The binder covered a largely helical surface of an EF-hand domain-containing protein from Euplotidae, taking in the target's N-terminal stretch, a central loop and helix, and the helix near its C-terminus. All structures here were predictions, and each outcome came from comparing modelled interfaces rather than from measurement.

Target sequence: MINPSEFTKEELEGINKTLAELSDPDALKEEVKKIFDSYDADENGYLDRSELKNFLNEISTSLKLKMYIDDTVVDHVFGTIDQDKNHQIELDELEEYVRQFVEKMLPIYSKALEESGE

Starting binder: HEEEEEEREEARRIARILLRRILEVLEETGEEDDLIIFIVLVNTFINLLEAALEAGEIDPREYREQRRELREALRDPELRRDFIRALRAFLEAQ

Predicted starting complex, target first:
Amino acid sequence: MINPSEFTKEELEGINKTLAELSDPDALKEEVKKIFDSYDADENGYLDRSELKNFLNEISTSLKLKMYIDDTVVDHVFGTIDQDKNHQIELDELEEYVRQFVEKMLPIYSKALEESGE
Amino acid sequence: HEEEEEEREEARRIARILLRRILEVLEETGEEDDLIIFIVLVNTFINLLEAALEAGEIDPREYREQRRELREALRDPELRRDFIRALRAFLEAQ
């Protein structure tokens, strides 16, 4: 549920801080692995589609983003990551996907925060 | 009251800033089919819709119709491109 009042400068600062923290490779790997391990129930080193959905919801919350993650988004991410088509998502594949997301989002939120404060 | 209206106007300003930055990334990278970036764009736009609804600038029926159209765009690349084009034009008119 999205509330316009939650787009305060303080909320923007919180998102930007989290993105900046996760731009550090070791911090990103630690966070991704923590969430990955919490959803890899049989400890086989892979996530299936439903576990990926849980992962995406958790990482969105961890980034303090109010993203609506539905099956269309999950299917898109699953298809993007599972390029070898083994229907299993490995930890290093998730790490790279999240890294690319953070890399793209950090300048967006950094510049937005800078512009909001002038 | 005036404080609440000021907070809503600030939230709208921040949402517009974010929308412009996200659109800029889509243009620079040419990754208009990146659904994750699109969903961030959609969530940011919904904040503008909710501010408009709370201010009485649109009614609940109009809000629900806009939300329906956004969900359809999540499933259809042509609708995503149409939305991005319209949003870009809307922000340039601001």

The binder's first helix lay against target Phe7, Leu12, Ile108 and Ala112. Its second reached Met67, Val73, Phe101 and Met105, while nearby acidic residues paired with target Lys104.

The first design changed Asn47 to Ile, in the binder's second helix, and was predicted to bind more tightly than the starting sequence. Asparagine had rested against target Phe7. Isoleucine touched both Phe7 and Ile2, and binder Ala11 also came to meet Phe7. A hydrocarbon side chain probably suited these two nonpolar neighbours better than an amide did. This design became the running best.

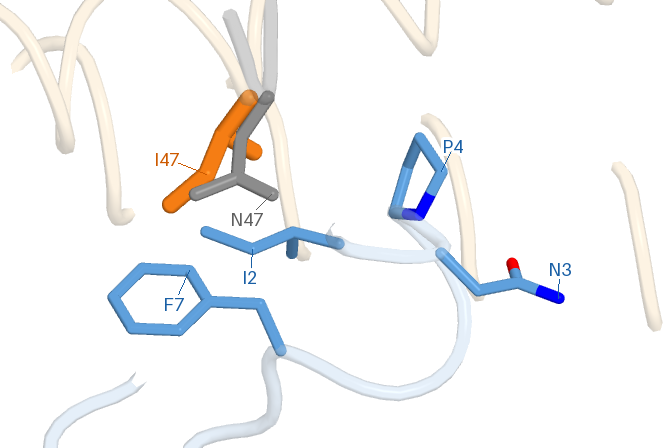
Asn47 to Ile beside target Ile2, Pro4 and Phe7, with the old side chain gray, the new one orange and target residues blue. Here and below, any dashes link polar atoms that lie close in one sampled model; the text goes by what most predictions agree on, which may be fewer bonds.

Changing Glu7 to Val, in the first helix, left predicted affinity about the same. Both side chains lay against target Ser5, suggesting that this contact did not need a charge. Binder Glu50 picked up target Met1 while binder Arg75 lost its packing on Thr72. Glu7 was retained.

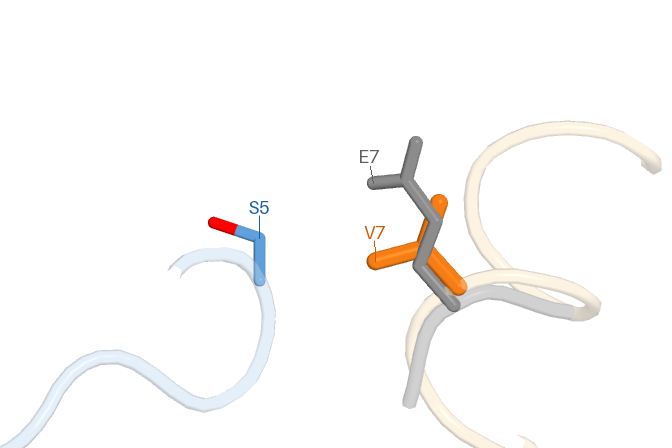
Glu7 to Val next to target Ser5.

With Arg21 to Gln, further along that helix, the design scored level with the running best. Arginine had lain across target Ile108, Lys111 and Ala112 and formed a salt bridge with Glu115. Glutamine gave up Ile108 and replaced the bridge with a hydrogen bond, which may have been an adequate substitute. The change was not kept.

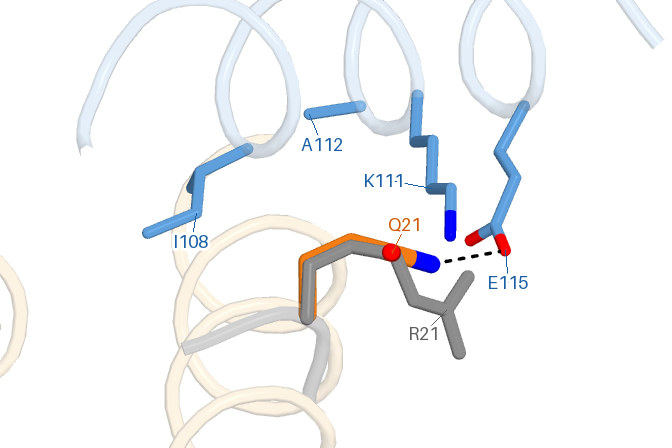
Arg21 to Gln with target Ile108, Lys111, Ala112 and Glu115.

Glu7 to Phe and Ala15 to His, made together in the first helix, lowered predicted affinity. Glutamate had touched target Ser5 and alanine had grazed Phe7, but neither replacement held a lasting contact. Binder Ala11 and Ile47 also lost target Phe7, and Arg13 lost its packing on Ser116, although Val40 reached Tyr109. The bulky rings may have disturbed the fit around Phe7, but neither could be blamed individually. Both were dropped.

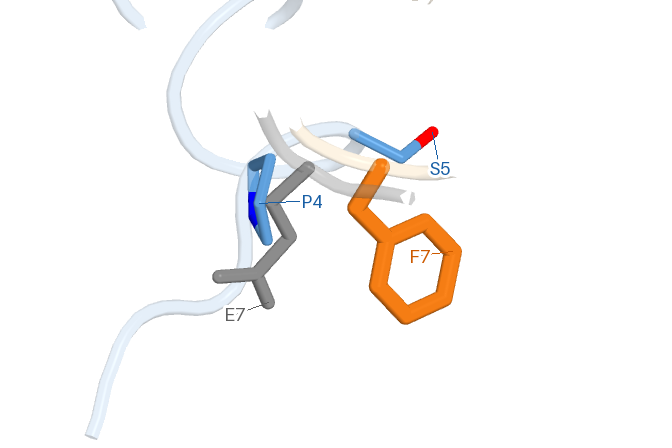
Glu7 to Phe near target Pro4 and Ser5.

Ala51 to Met, in the second helix, made no real difference to predicted binding. Methionine met target Pro4 just as alanine had, so its extra length found no new partner. Elsewhere, binder Asn43 lost Met67 and Arg75 lost a hydrogen bond to Thr72. Alanine stayed.

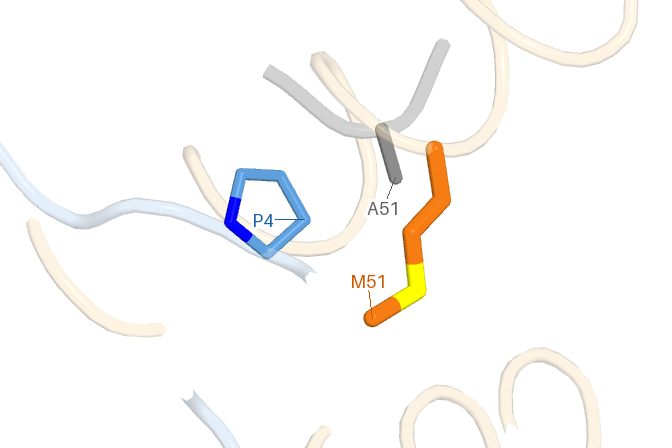
Ala51 to Met against target Pro4.

The design with Ala11 to Asn, in the first helix, scored about even with the running best. Alanine had touched target Pro4 and Phe7. Asparagine kept Phe7 and formed hydrogen bonds to the backbone of Pro4 and Ser5, while binder Leu18 lost Leu12. The new bonds may only have repaid the cost of taking an amide out of water, and the change was set aside.

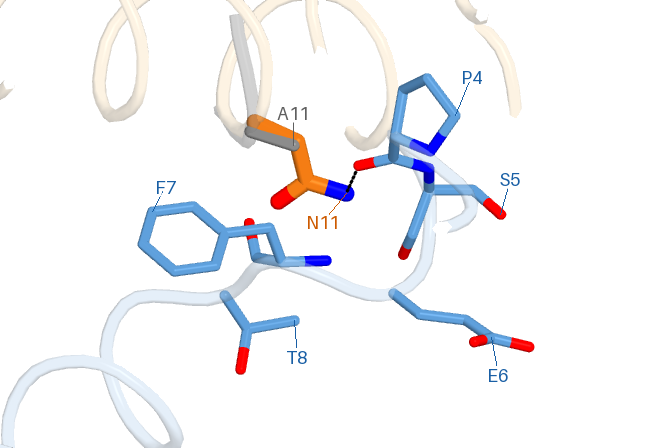
Ala11 to Asn alongside target Pro4, Ser5 and Phe7.

At the same position, Ala11 to Val left predicted affinity essentially unchanged. Valine touched the same target Pro4 and Phe7, and binder Ile39 lost Val73. This site appeared to accept modestly larger side chains, polar or not, without rewarding them. Ala11 remained.

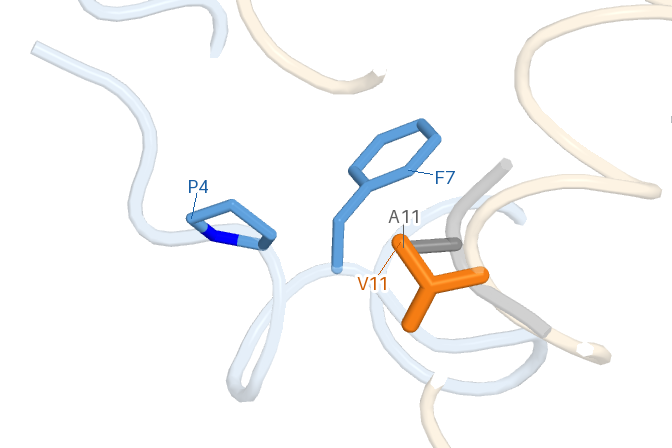
Ala11 to Val with target Pro4 and Phe7.

Leu35 to Phe, at the start of the second helix, raised predicted affinity. In the running best, leucine had touched only target His76, whereas phenylalanine covered Val73 as well. The broad ring plausibly spanned these neighbours on the target helix more fully. Binder Asp34 and Ile36 also settled against Lys104 and Val40 against Tyr109, while Arg13 and Leu18 lost packing on Ser116 and Leu12, respectively. Phe35 joined Ile47 in the running best.

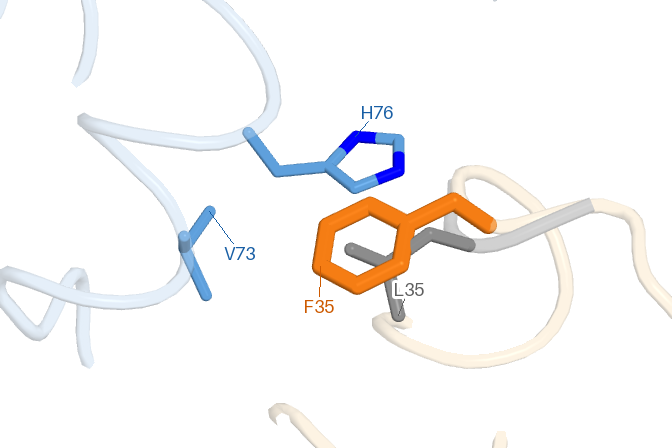
Leu35 to Phe beside target Val73 and His76.

Predicted binding held steady when Arg21 was changed to Leu. Here arginine had lain on target Ile108 and Lys111, and leucine lay on Lys111 and Ala112. Binder Glu10 also gained contacts with Thr8 and the Lys9 backbone. As with glutamine, the positive charge seemed dispensable, but the change was not adopted.

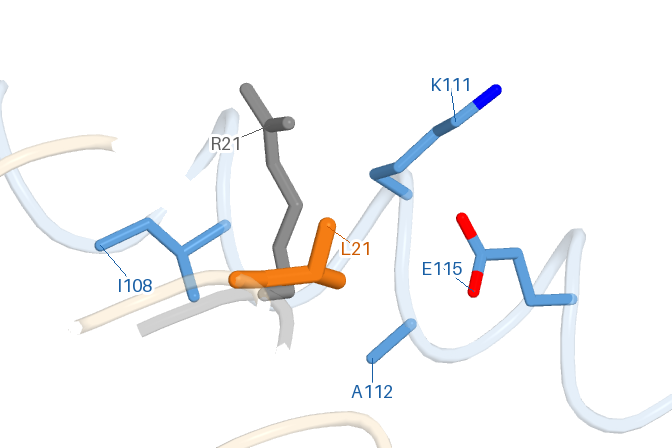
Arg21 to Leu among target Ile108, Lys111, Ala112 and Glu115.

Ile39 to Ala, in the second helix, scored much the same as the running best. Isoleucine had sat against target Met67 and Val73, and alanine only brushed Met67. Neighbouring binder Val40 took up Met67, perhaps compensating, although it lost Tyr109, and Asp34 and Ile36 lost packing on Lys104. The contacts did not fully explain why these losses were tolerated. Ile39 stayed.

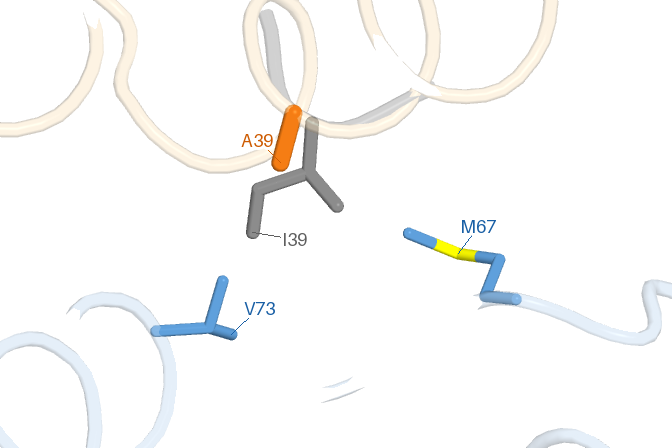
Ile39 to Ala facing target Met67 and Val73.

Changing Glu50 to Ala, later in that helix, had no appreciable effect on predicted affinity. Glutamate had touched target Met1 and Pro4, and alanine kept only Pro4. The contact with the target's very first residue apparently counted for little. The running best was unchanged.

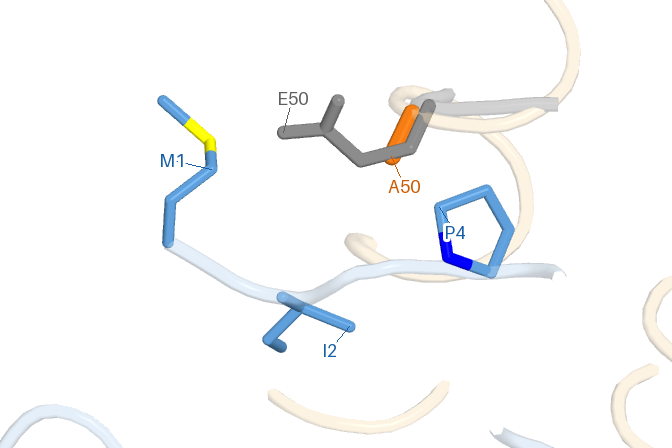
Glu50 to Ala near target Met1, Ile2 and Pro4.

A design carrying Asn43 to Tyr, midway along the second helix, was predicted to bind about as tightly as the running best. Asparagine had touched target Met67 and formed a hydrogen bond to the Tyr68 backbone. Tyrosine kept both interactions and added packing against Tyr68. More contact with this target loop brought no evident benefit, so Asn43 was kept.

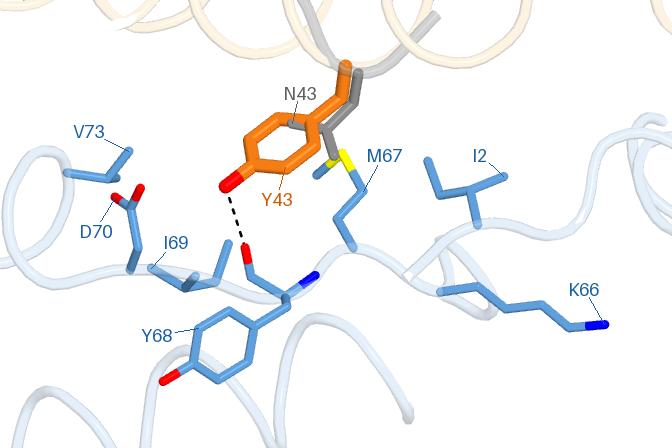
Asn43 to Tyr by target Lys66, Met67 and Tyr68.

With Ile36 to Glu, near the start of the second helix, predicted affinity was higher. Isoleucine had rested on target Tyr97, Phe101 and Lys104. Glutamate still lay against both rings, and it added a hydrogen bond to Tyr97 and a salt bridge with Lys104. The site probably suited a side chain with a nonpolar stem and a tip able to pair with the hydroxyl and the amine. The gain came even though binder Ile22 lost Ile108 and Asn43 lost its bond to Tyr68. Glu36 was carried forward.

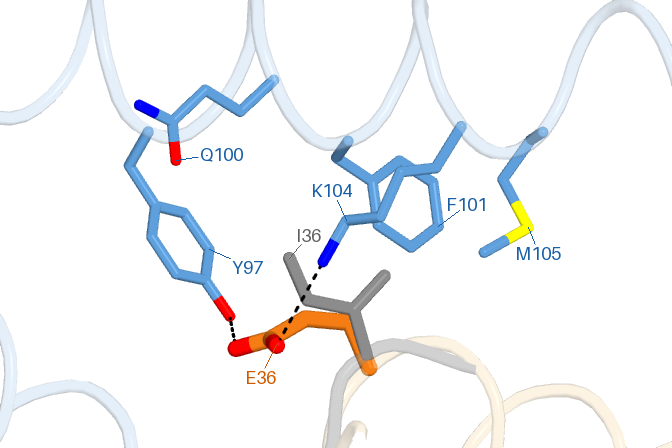
Ile36 to Glu with target Tyr97, Phe101 and Lys104.

Ile14 to Leu in the first helix, combined with Ile46 to Leu in the second, scored above the running best. Ile14 had touched target Phe7, Lys9 and Leu12, whereas Leu14 touched Phe7 and Thr8. Position 46 met target Ile2 before and after. Leucine generally favors helices more than isoleucine does, and its different branching may have fitted better, but the contacts offered no clear explanation. Neither change was tested alone, and both entered the running best.

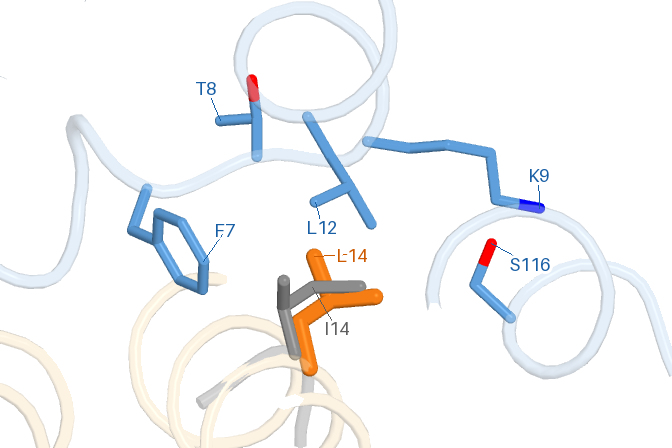
Ile14 to Leu beside target Phe7, Thr8, Lys9 and Leu12.

Pairing Arg21 to Val with Glu50 to Ala left predicted affinity about where it was. Valine kept target Lys111 and Ala112 and added Ile108, but lost arginine's salt bridge with Glu115. Position 50 touched Ile2 and Pro4 either way. Binder Glu24 formed a salt bridge with Lys111 while approaching the like charge of Glu115, so gains and losses may have cancelled. Neither change was kept.

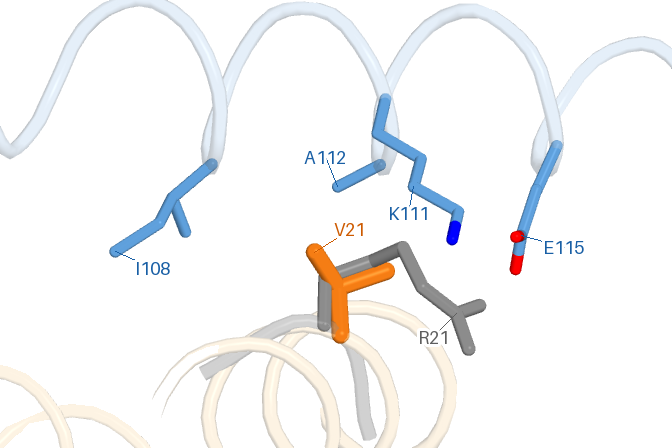
Arg21 to Val against target Ile108, Lys111, Ala112 and Glu115.

Val25 to Ala, late in the first helix, scored on a par with the running best. Alanine still reached target Ile108, suggesting that a methyl group sufficed there. Binder Arg71 also gained a salt bridge with target Asp70, without a net benefit. Val25 was retained.

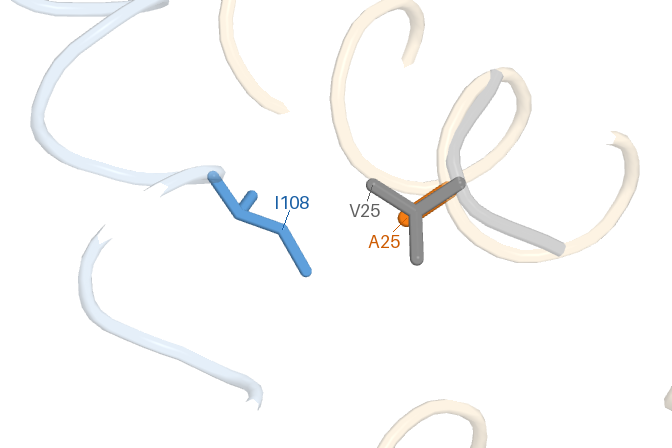
Val25 to Ala next to target Ile108.

Glu50 to Ala, made alone on the current running best, again gave similar predicted binding. Both side chains touched target Ile2 and Pro4, consistent with the carboxylate contributing little. Glu50 stayed.

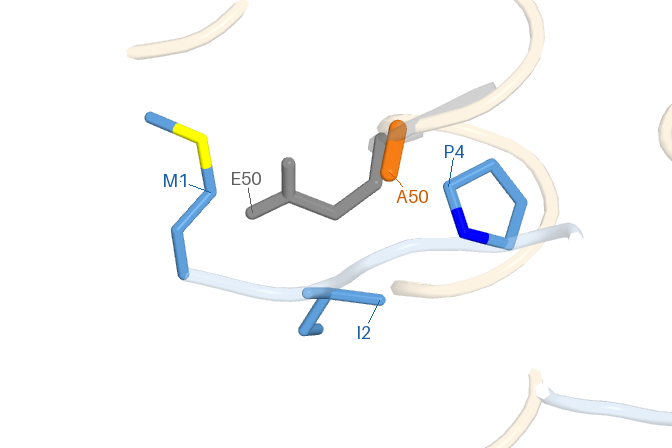
Glu50 to Ala with target Met1, Ile2 and Pro4.

The best design overall carried Ile14 to Leu, Leu35 to Phe, Ile36 to Glu, Ile46 to Leu and Asn47 to Ile. It scored far above the starting binder, and its interface was predicted with confidence.

Final binder: HEEEEEEREEARRLARILLRRILEVLEETGEEDDFEIFIVLVNTFLILLEAALEAGEIDPREYREQRRELREALRDPELRRDFIRALRAFLEAQ

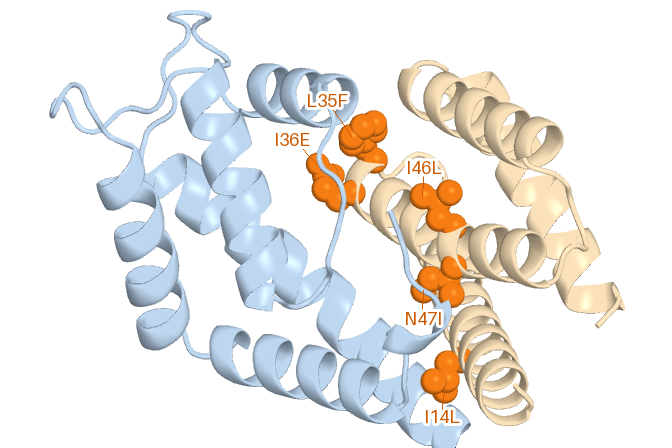
The final complex, with the target pale blue, the binder pale orange and side chains that differ from the start as orange spheres.

Against this target, the predictions favored a nonpolar side chain at binder position 47, facing target Ile2 and Phe7, and an aromatic ring at 35, over Val73 and His76. They also favored glutamate at 36, reaching Tyr97 and Lys104, and leucines at 14 and 46 as a pair. Binder Leu18, Ile37 and Val40 supplied nonpolar contact with the target's C-terminal helix but were never varied. Positions 11, 21, 25, 39, 43, 50 and 51 tolerated the replacements tried, and extra bulk or hydrogen bonds there brought no predicted gain. The combination to avoid was Phe7 with His15 on the binder, which was predicted to weaken binding and came with lost contacts around target Phe7.